# Side-chain swaps in an antibody Fv against a type-2 restriction enzyme

The target was a viral type-2 restriction enzyme, possibly a single domain of it.

Target sequence: MVKTMTIDEAAKYLRENGVKISKETLSDGIQAEKLPFGVCIETGRSRVFMIFKRLVDKWLEEREEL

Starting Fv: VH: QVQLQESGPGLVKPSETLSLTCTVSGGSGGFDPPNYGWIRQPPGKGLEWIGSIDYDGNPSYNPSLKSRVTISVDTSKNQFSLKMNSMTAADTAVYYCARLRIIRDDYDPGQSSAVFRYWGQGTLVTVSS VL: QSALTQPPSVSGAPGQRVAISCTGSSANIGASNLVHWYQQLPRTAPKLLIYGNDKRPSGVPDRFSGSQSGTSASLVITGLQPEDEADYFCQSHDTSLNARVFGTGTKVTVL

Folding the sequences together gives this model.
Amino acid sequence: MVKTMTIDEAAKYLRENGVKISKETLSDGIQAEKLPFGVCIETGRSRVFMIFKRLVDKWLEEREEL
Amino acid sequence: QVQLQESGPGLVKPSETLSLTCTVSGGSGGFDPPNYGWIRQPPGKGLEWIGSIDYDGNPSYNPSLKSRVTISVDTSKNQFSLKMNSMTAADTAVYYCARLRIIRDDYDPGQSSAVFRYWGQGTLVTVSS
Amino acid sequence: QSALTQPPSVSGAPGQRVAISCTGSSANIGASNLVHWYQQLPRTAPKLLIYGNDKRPSGVPDRFSGSQSGTSASLVITGLQPEDEADYFCQSHDTSLNARVFGTGTKVTVL
């Protein structure tokens, strides 16, 4: 079962773990492939995001290990 | 890797106030400090949560200690502190600071839990006349 | 009394399986609150061993596993090794106390 998050949910989850990132920066970072936990699909003039909770969890853990 | 180090007096007289500081260093995240907490362990006994403070500065405390505990954060120094009033011999313990990780459940993401991910090495505080 | 009860001690020979129970109530584990486990080697700080009932942080061997059912949780160590001799604590949230609570602790002895 693959658990996904909305941009709003991911921004809140990241913020409560000390990663203060705006929804705009989060969206742009995923679209630019600078954040490894989601994908952006462009549909006409809009953007659809898929953010994978397991990858968010992994990313949070990895940043503290370095 | 994130490192935490407690500092403060090892000896406190009865009725006085304990003041401890935890300095947080290391880690490559480069973002604002996450959640922090204090835990204590009387010699030869179990662990007791004292309190925690979140990244917004909102504290929560063990109800049995709440009336005499204050936790605060100085983000400019990467430090957080514990003050505990009215110390007694029963408060003799090793005091640990910790950095918390917030975990949300995969099936009920409204359910969150804090886990004590990184611990300081602990400092013994003895309360003795 | 602690909200989470563990046996004071368990023991096993090298290579054997030991299990540590963490018995709670409807106010904590039974309220679907996640359970975490910590290992404390002699004269050291606790270290996170299992989080979120059954997840291992990086660096924890797969011979450590956790589970939760009803109002209780369990930590299992398979292939017991001498370095596993330590104190083990469960931890969860208690909704009625609105507090983080630790189990009473279990000393694992390797025979």
């Amino acid at each position: 079962m693959v658990k996904t998050m909305t941009i709003d949910e991911a921004a809140k989850y990241l913020r409560e773990n000390g990663v203060k990132i705006s929804k705009e920066t989060l969206s742009d970072g995923i679209q630019a492939e600078k954040l490894p936990f989601g994908v952006c699909i462009e549909t006409g003039r809009s953007r659809v995001f898929m953010i994978f909770k397991r990858l968010v969890d992994k990313w949070l853990e990895e940043r503290e290990e370095l | 890797q994130v490192q935490l180090q407690e500092s403060g007096p090892g000896l406190v007289k009865p009725s006085e106030t304990l003041s401890l500081t935890c300095t947080v260093s290391g880690g490559s995240g480069g973002f604002d400090p996450p959640n922090y907490g204090w835990i204590r362990q009387p010699p030869g006994k179990g662990l007791e949560w004292i309190g925690s403070i979140d990244y917004d500065g909102n504290p929560s405390y063990n109800p049995s200690l709440k009336s005499r505990v204050t936790i605060s954060v100085d983000t400019s120094k990467n430090q957080f502190s514990l003050k505990m009033n009215s110390m007694t011999a029963a408060d003799t313990a090793v005091y640990y600071c910790a950095r918390l990780r917030i975990i949300r459940d995969d099936y009920d993401p409204g359910q969150s839990s804090a886990v004590f991910r990184y611990w300081g090495q602990g400092t013994l505080v003895t309360v003795s006349s | 009394q602690s909200a989470l009860t563990q046996p004071p001690s368990v023991s096993g020979a090298p290579g054997q399986r030991v299990a540590i129970s963490c018995t709670g109530s409807s106010a904590n584990i039974g309220a679907s609150n996640l359970v975490h486990w910590y290992q404390q080697l002699p004269r050291t700080a606790p270290k996170l061993l299992i989080y979120g009932n059954d997840k291992r942080p990086s660096g924890v061997p797969d011979r450590f596993s956790g589970s939760q059912s009803g109002t209780s949780a369990s930590l299992v160590i398979t292939g017991l090794q001498p370095e596993d001799e330590a104190d083990y604590f469960c931890q969860s949230h208690d909704t009625s106390l609105n507090a983080r609570v630790f189990g009473t602790g279990t000393k694992v002895t390797v025979l």

Heavy-chain (HC) and light-chain (LC) residues are numbered sequentially along each chain. All structures and binding effects were calculated, and would need confirming by experiment.

The starting design sat on the target through its HC. CDR-H1 lay against target Val19, Arg63 and Leu66, and CDR-H2 against Arg15 and Glu16. CDR-H3 packed on target Tyr13, Glu16 and Asn17 and formed salt bridges with Glu16, Lys53, Glu61 and Glu64. Each new design was built on and compared with the best so far, called the template.

## Design 1: HC Ile102Val + Arg117Lys

These CDR-H3 swaps were predicted to be deleterious. Valine kept the backbone hydrogen bond to target Asn17 and the packing on Glu16, but no longer packed on Asn17. Lysine traded arginine's salt bridge with target Glu61 for one with Glu64, and HC Val2 lost its hold on Glu64. Despite new hydrogen bonds from HC Tyr55 and Tyr118, this rearrangement may have been costly.

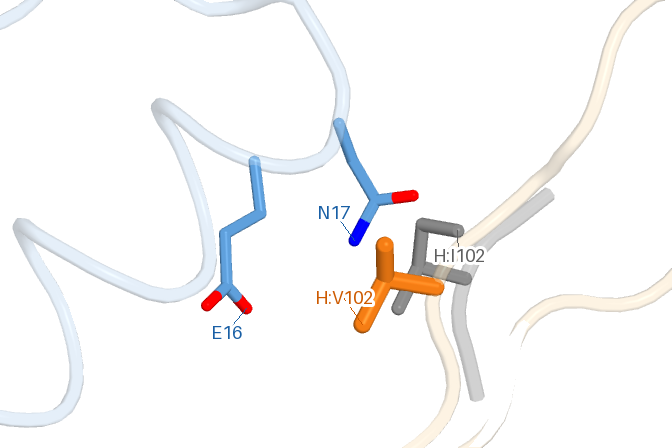
HC Ile102Val beside target Glu16 and Asn17, with the old side chain gray, the new one orange and target residues blue. Dashes in these pictures mark polar contacts in a single prediction; the text goes by what most predictions agree on, which may be fewer bonds.

## Design 2: HC Phe31Val + Pro34Tyr + Ile102Val

Combining two CDR-H1 swaps with the CDR-H3 valine was also predicted to be deleterious. HC Phe31 had packed on target Val19 and Arg63, while Pro34 only grazed Gly18. The variant could not be placed reliably, so losing the phenylalanine ring was just one possible cause.

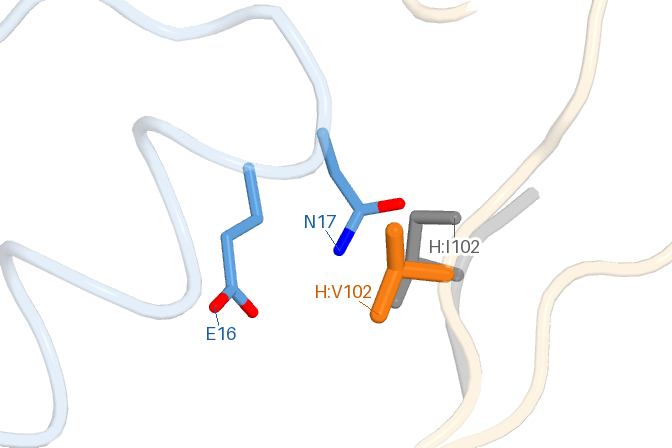
HC Ile102Val near target Glu16 and Asn17.

## Design 3: HC Arg101Asp + Arg104Phe + Tyr118Arg

The prediction for this CDR-H3 trio was strongly deleterious, with no dependable binding pose. HC Arg104 had formed a salt bridge with target Glu16, and Tyr118 had packed on Glu64. HC Arg101 had lain loosely near target Asp57, Glu61 and Glu64, where an aspartate would probably be repelled.

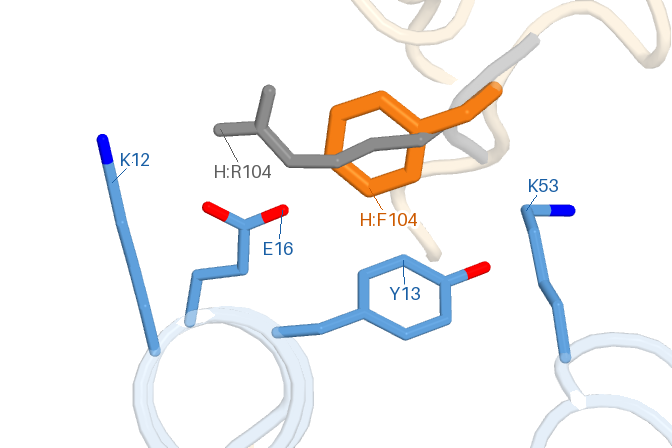
HC Arg104Phe overlaid on the template's pose, with target Lys12, Tyr13, Glu16 and Lys53.

## Design 4: HC Asp32Arg + Tyr107Phe

This pair was predicted to be deleterious and left the pose uncertain. HC Asp32, in CDR-H1, had brushed target Gly18 and Lys20, so arginine may have brought like charges together. HC Tyr107, in CDR-H3, had no steady contact to lose.

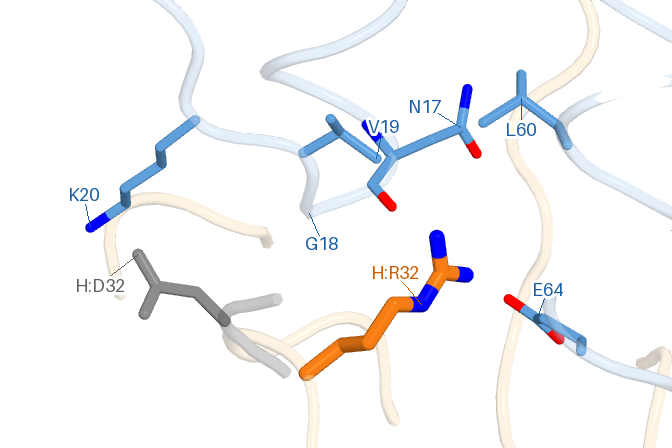
HC Asp32Arg overlaid on the template's pose, near target Gly18, Val19 and Lys20.

## Design 5: HC Phe31Trp + Tyr55Leu + LC Tyr51Arg

A deleterious effect was predicted here too, and the docking was unresolved. HC Tyr55, in CDR-H2, had packed on target Arg15 and Glu16, a surface leucine might cover less well. Tryptophan enlarged the ring that had rested on target Val19 and Arg63. The LC framework tyrosine had made no lasting contact.

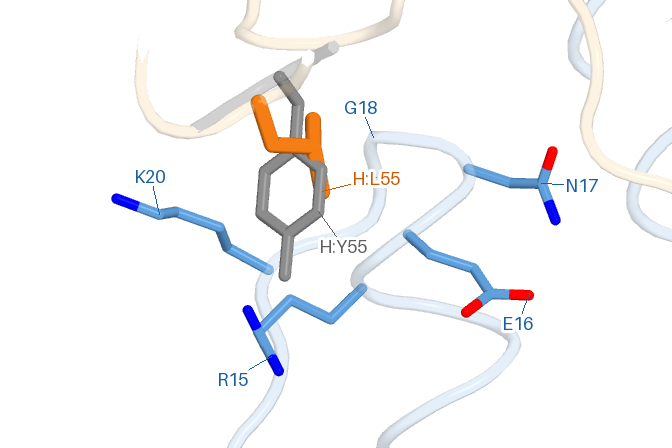
HC Tyr55Leu beside target Arg15 and Glu16.

## Design 6: HC Ile102Tyr + Asp106Asn + Tyr107Ala

Together, these CDR-H3 swaps were predicted to be strongly deleterious, and no trustworthy pose emerged. Asparagine removed the charge with which HC Asp106 had paired with target Lys53, perhaps outweighing any relief from nearby Asp57. Tyrosine added bulk where HC Ile102 had met target Glu16 and Asn17, while alanine removed a ring that had no stable target contact.

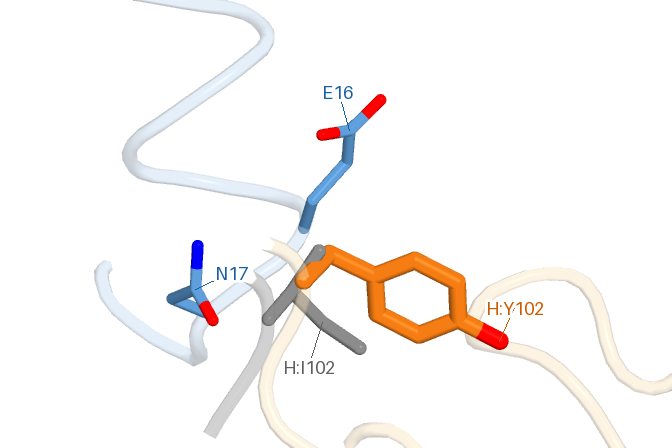
HC Ile102Tyr next to target Glu16 and Asn17.

## Design 7: HC Ser28Leu + Tyr55Arg

These swaps in CDR-H1 and CDR-H2 were computed to be deleterious, with the placement in doubt. HC Ser28 had hydrogen-bonded to the backbone of target Arg63, which a leucine side chain cannot do. Arginine at HC 55 replaced a packing ring with a positive charge that target Arg15 may have repelled.

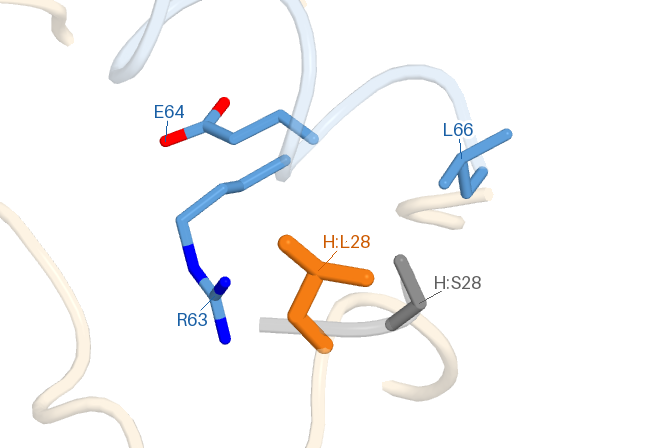
HC Ser28Leu overlaid on the template's pose, with target Arg63, Glu64 and Leu66.

## Design 8: HC Gly27Arg + Asp32Leu

The predicted effect of this CDR-H1 pair was neutral. Arginine, like the glycine before it, only skimmed the target. Leucine packed on target Lys20 and made a backbone hydrogen bond with Gly18, but HC Ser28 lost a backbone bond to target Arg63 and HC Ile102 stopped packing on Asn17. Gains and losses apparently cancelled, and the starting design remained the template.

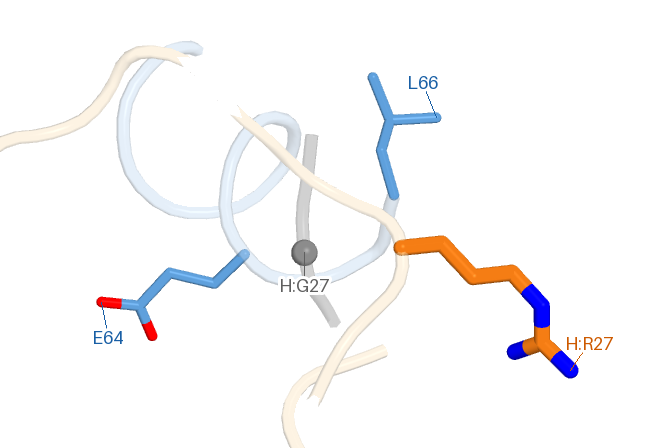
HC Gly27Arg near target Glu64 and Leu66.

## Design 9: HC Arg104Trp + Pro109Leu + Ser112Lys

These CDR-H3 swaps were predicted to be beneficial. HC Arg104 had packed on target Tyr13 and paired with Glu16, but sat close to the like charge of Lys12. Tryptophan spread across target Met5, Glu9, Lys12, Tyr13 and Glu16, hydrogen-bonded to Glu16 and kept the backbone bond to Lys53. Leucine packed on target Lys3 and Lys53, where proline had only grazed Lys3. Lysine, replacing a serine with no steady contact, took over the Glu16 salt bridge, although it too lay near Lys12.

The loop thus seemed to gain packing without giving up its charge pairing, though HC Ile102 no longer packed on target Asn17. No swap could be credited alone, and all three entered the template.

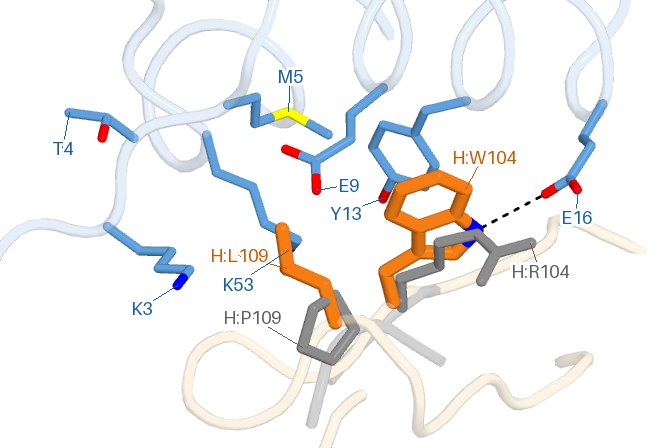
HC Arg104Trp + Pro109Leu against target Lys3, Met5, Glu9, Tyr13, Glu16 and Lys53.

## Design 10: HC Arg101Ser + Trp104Arg + LC Ser58Tyr

This set was predicted to be strongly deleterious and gave no reliable pose. Restoring arginine removed the broad tryptophan surface, and serine at HC 101 withdrew a positive charge from near target Glu61 and Glu64. LC Ser58, in CDR-L2, had bonded to target Glu61 through its backbone, and tyrosine may have crowded that spot.

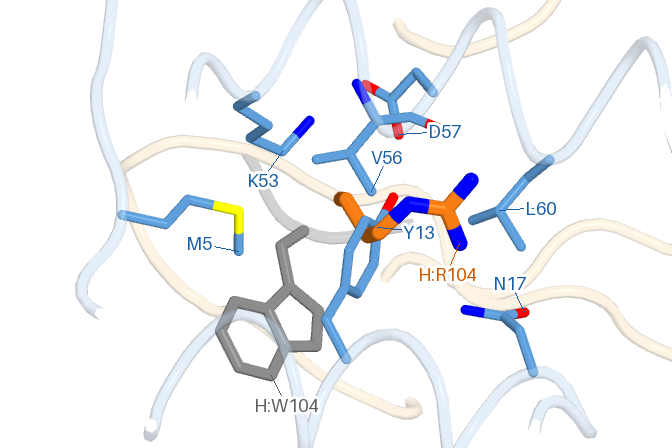
HC Trp104Arg overlaid on the template's pose, near target Met5, Tyr13, Asn17 and Lys53.

## Design 11: HC Phe31Tyr + Ile103Ala

The prediction was again strongly deleterious, with an uncertain pose. In this template HC Phe31 had no steady target contact, and Ile103, in CDR-H3, only brushed target Tyr13. Contacts did not explain the result, although either residue might have supported its loop's shape.

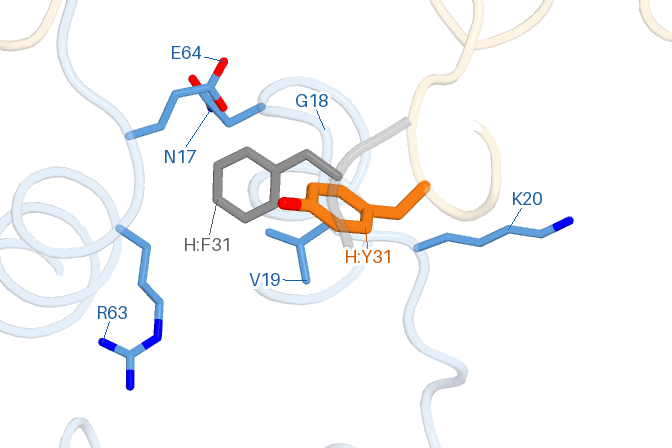
HC Phe31Tyr near target Gly18, Val19 and Arg63.

## Design 12: HC Asp32Glu + Arg99Ser + Ile102Leu

A strongly deleterious effect was predicted for these swaps. Glutamate grazed target Gly18 as aspartate had, leucine kept the backbone bond to Asn17, and neither residue at HC 99, in CDR-H3, touched the target steadily. These nearly unchanged contacts offered no explanation.

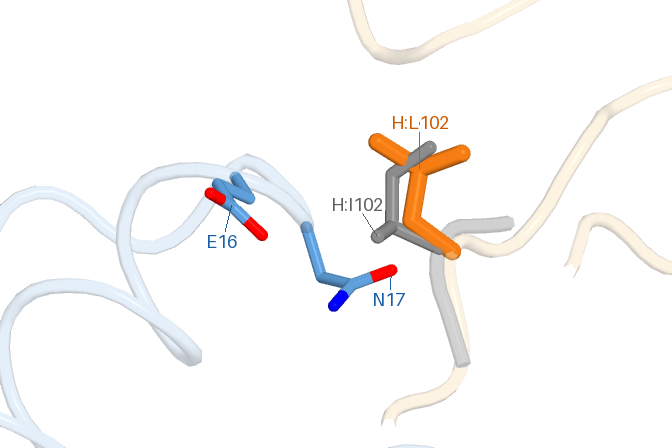
HC Ile102Leu beside target Glu16 and Asn17.

## Design 13: HC Asp106Val + LC Ser58Asp

This pair, too, was predicted to be strongly deleterious, and its pose was doubtful. Valine could not maintain the salt bridge to target Lys53, while the new LC aspartate would probably have faced the like charge of target Glu61. Either could have been responsible.

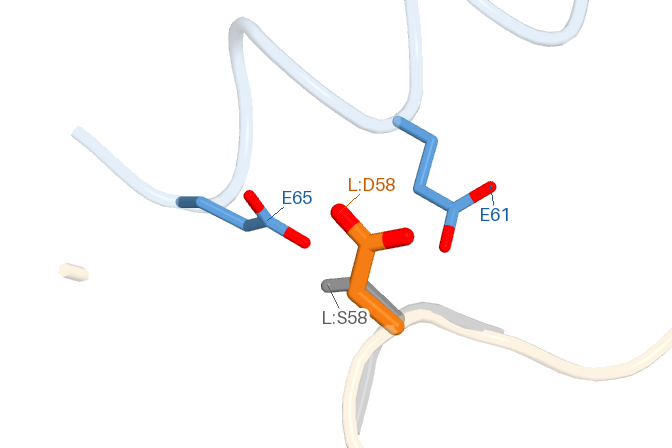
LC Ser58Asp overlaid on the template's pose, with target Glu61 and Glu65.

## Design 14: HC Asp32Val + Asp56Val + Ile102Tyr

The combination was computed to be strongly deleterious. HC Asp56, in CDR-H2, had formed a salt bridge with target Arg15, and Asp32 had brushed Gly18; neither valine made a steady contact. Tyrosine kept the backbone bond to target Asn17 and added packing on Glu16, which apparently could not offset the losses.

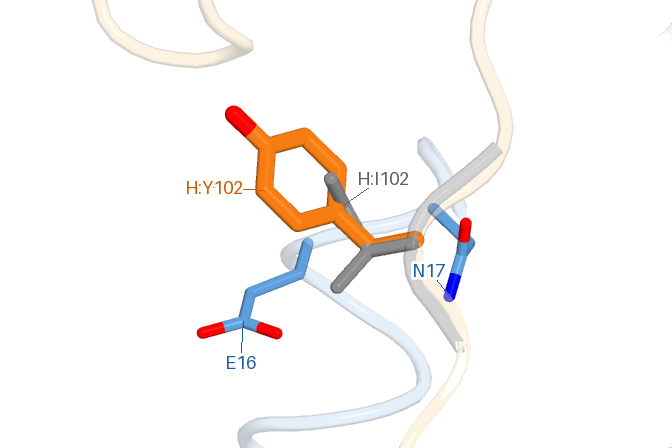
HC Ile102Tyr against target Glu16 and Asn17.

## Design 15: HC Ile102Phe + Arg117Asn + Tyr118Arg

For these CDR-H3 swaps, the predicted effect was strongly deleterious. Phenylalanine preserved the backbone bond to target Asn17, and asparagine hydrogen-bonded to Glu64, which HC Arg117 had only grazed. Arginine at HC 118 lost tyrosine's packing on target Glu64 and formed no salt bridge, suggesting that opposite charge alone was a poor substitute for the ring.

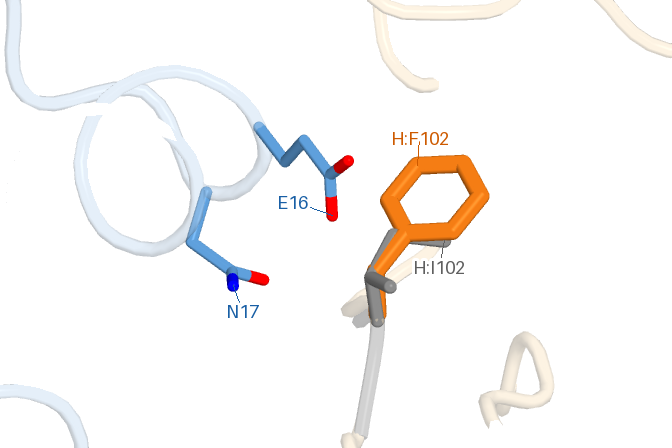
HC Ile102Phe near target Glu16 and Asn17.

## Design 16: HC Pro33Ala + Ile102Val + Ile103Val

Trimming these side chains was predicted to be beneficial. HC Val102 packed on target Glu16 while keeping the backbone bond to Asn17, and Val103 brushed Tyr13 as isoleucine had. In CDR-H1, alanine came within reach of target Gly18, and HC Asp32 gained a hydrogen bond to the backbone of target Lys20. Removing proline may have let that loop settle closer.

Ile102Val had also appeared in two designs predicted to be deleterious, so its own contribution remained unclear. All three swaps joined the template.

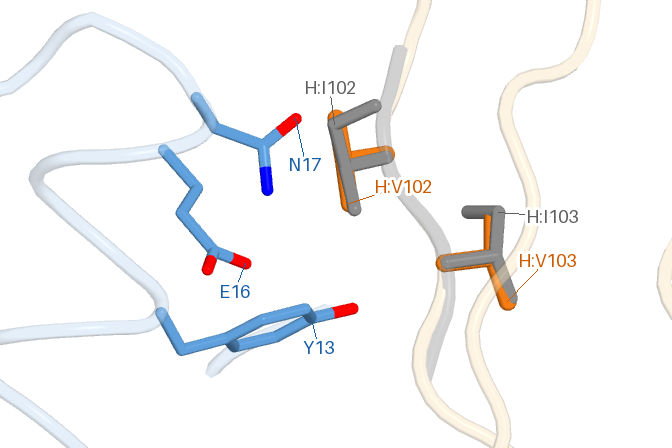
HC Ile102Val + Ile103Val with target Tyr13, Glu16 and Asn17.

## Design 17: HC Arg99Pro + Asp105Ile + Asp106Ser

These CDR-H3 swaps were predicted to be strongly deleterious, and the complex could not be modelled with confidence. Both aspartates had lain near target Lys53, HC Asp106 in a salt bridge, and neither replacement carried a charge. Proline, replacing an arginine that grazed target Glu64, may also have distorted the loop's base.

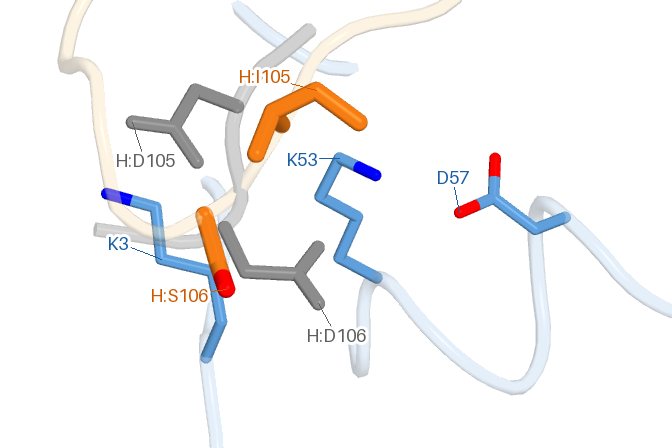
HC Asp106Ser + Asp105Ile near target Lys3, Lys53 and Asp57.

## Design 18: HC Gly29Ser + Pro34Tyr

A beneficial effect was predicted for this CDR-H1 pair, and both swaps were kept. Glycine had only skimmed target Arg63, whereas serine hydrogen-bonded to it and to the backbone of Gly18. Tyrosine, replacing a proline with no steady contact, packed on target Asn17 and Gly18 and hydrogen-bonded to Glu64.

HC Ser28 also gained bonds to target Glu64 and HC Ala33 packed on Gly18, while HC Val2 and Asp32 lost contacts. The new hydroxyl groups seemed to help tie the loop to both stretches of the target. Pro34Tyr had been part of Design 2 as well, so any benefit may have depended on its neighbours.

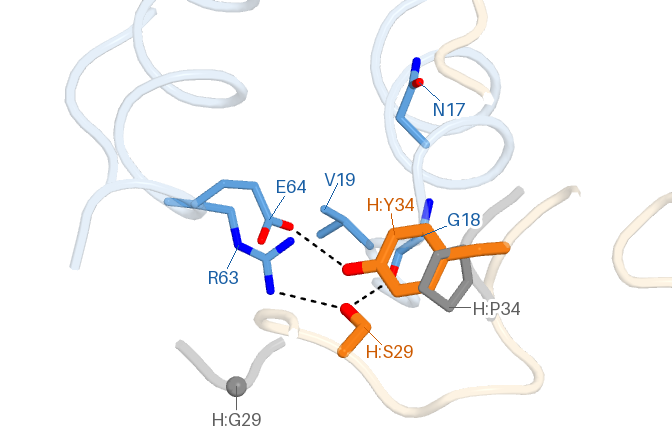
HC Pro34Tyr + Gly29Ser with target Asn17, Gly18, Val19, Arg63 and Glu64.

## The resulting Fv

Design 18 was the best overall, with a confidently modelled interface and a large predicted improvement on the start. It carried HC Gly29Ser + Pro33Ala + Pro34Tyr + Ile102Val + Ile103Val + Arg104Trp + Pro109Leu + Ser112Lys.

Final sequence: VH: QVQLQESGPGLVKPSETLSLTCTVSGGSSGFDAYNYGWIRQPPGKGLEWIGSIDYDGNPSYNPSLKSRVTISVDTSKNQFSLKMNSMTAADTAVYYCARLRVVWDDYDLGQKSAVFRYWGQGTLVTVSS VL: QSALTQPPSVSGAPGQRVAISCTGSSANIGASNLVHWYQQLPRTAPKLLIYGNDKRPSGVPDRFSGSQSGTSASLVITGLQPEDEADYFCQSHDTSLNARVFGTGTKVTVL

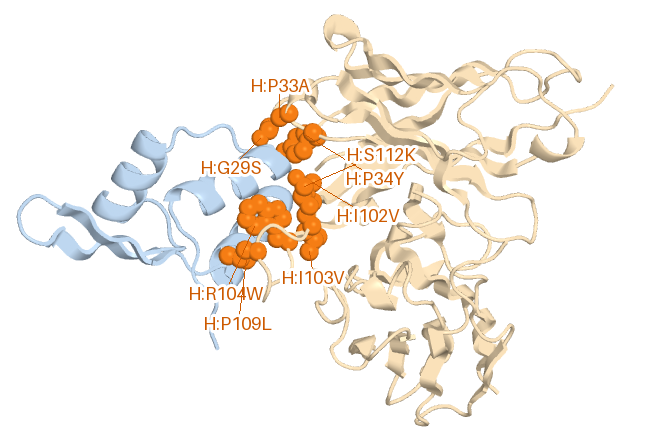
The final complex, with the target pale blue, the binder pale orange and side chains that differ from the start as orange spheres.

## What this target wants from a binder

The predictions favored broad packing alongside matched charges, though swaps were only ever tested in groups. In CDR-H3, that meant tryptophan at HC 104 over target Met5, Tyr13 and their neighbours, leucine at HC 109 against Lys3 and Lys53, and a compact valine at HC 102, its backbone bonded to Asn17. HC Lys112 paired with target Glu16, HC Asp106 with Lys53, and HC Arg99, Arg101 and Arg117 with the acidic face of Asp57, Glu61 and Glu64.

In CDR-H1, the predictions favored small hydrogen-bonding residues at HC 28 and 29, alanine at 33 and tyrosine at 34, bridging target Asn17 and Gly18 to Arg63 and Glu64. They also favored retaining the packing tyrosines at HC 55 and 118 and the small polar LC Ser58.

Changes to avoid, on the same predicted evidence, were removing the charge of HC Asp106 or Arg101, placing an aromatic ring at HC 102, replacing HC Phe31, and setting like charges against target Lys20 or the acidic face.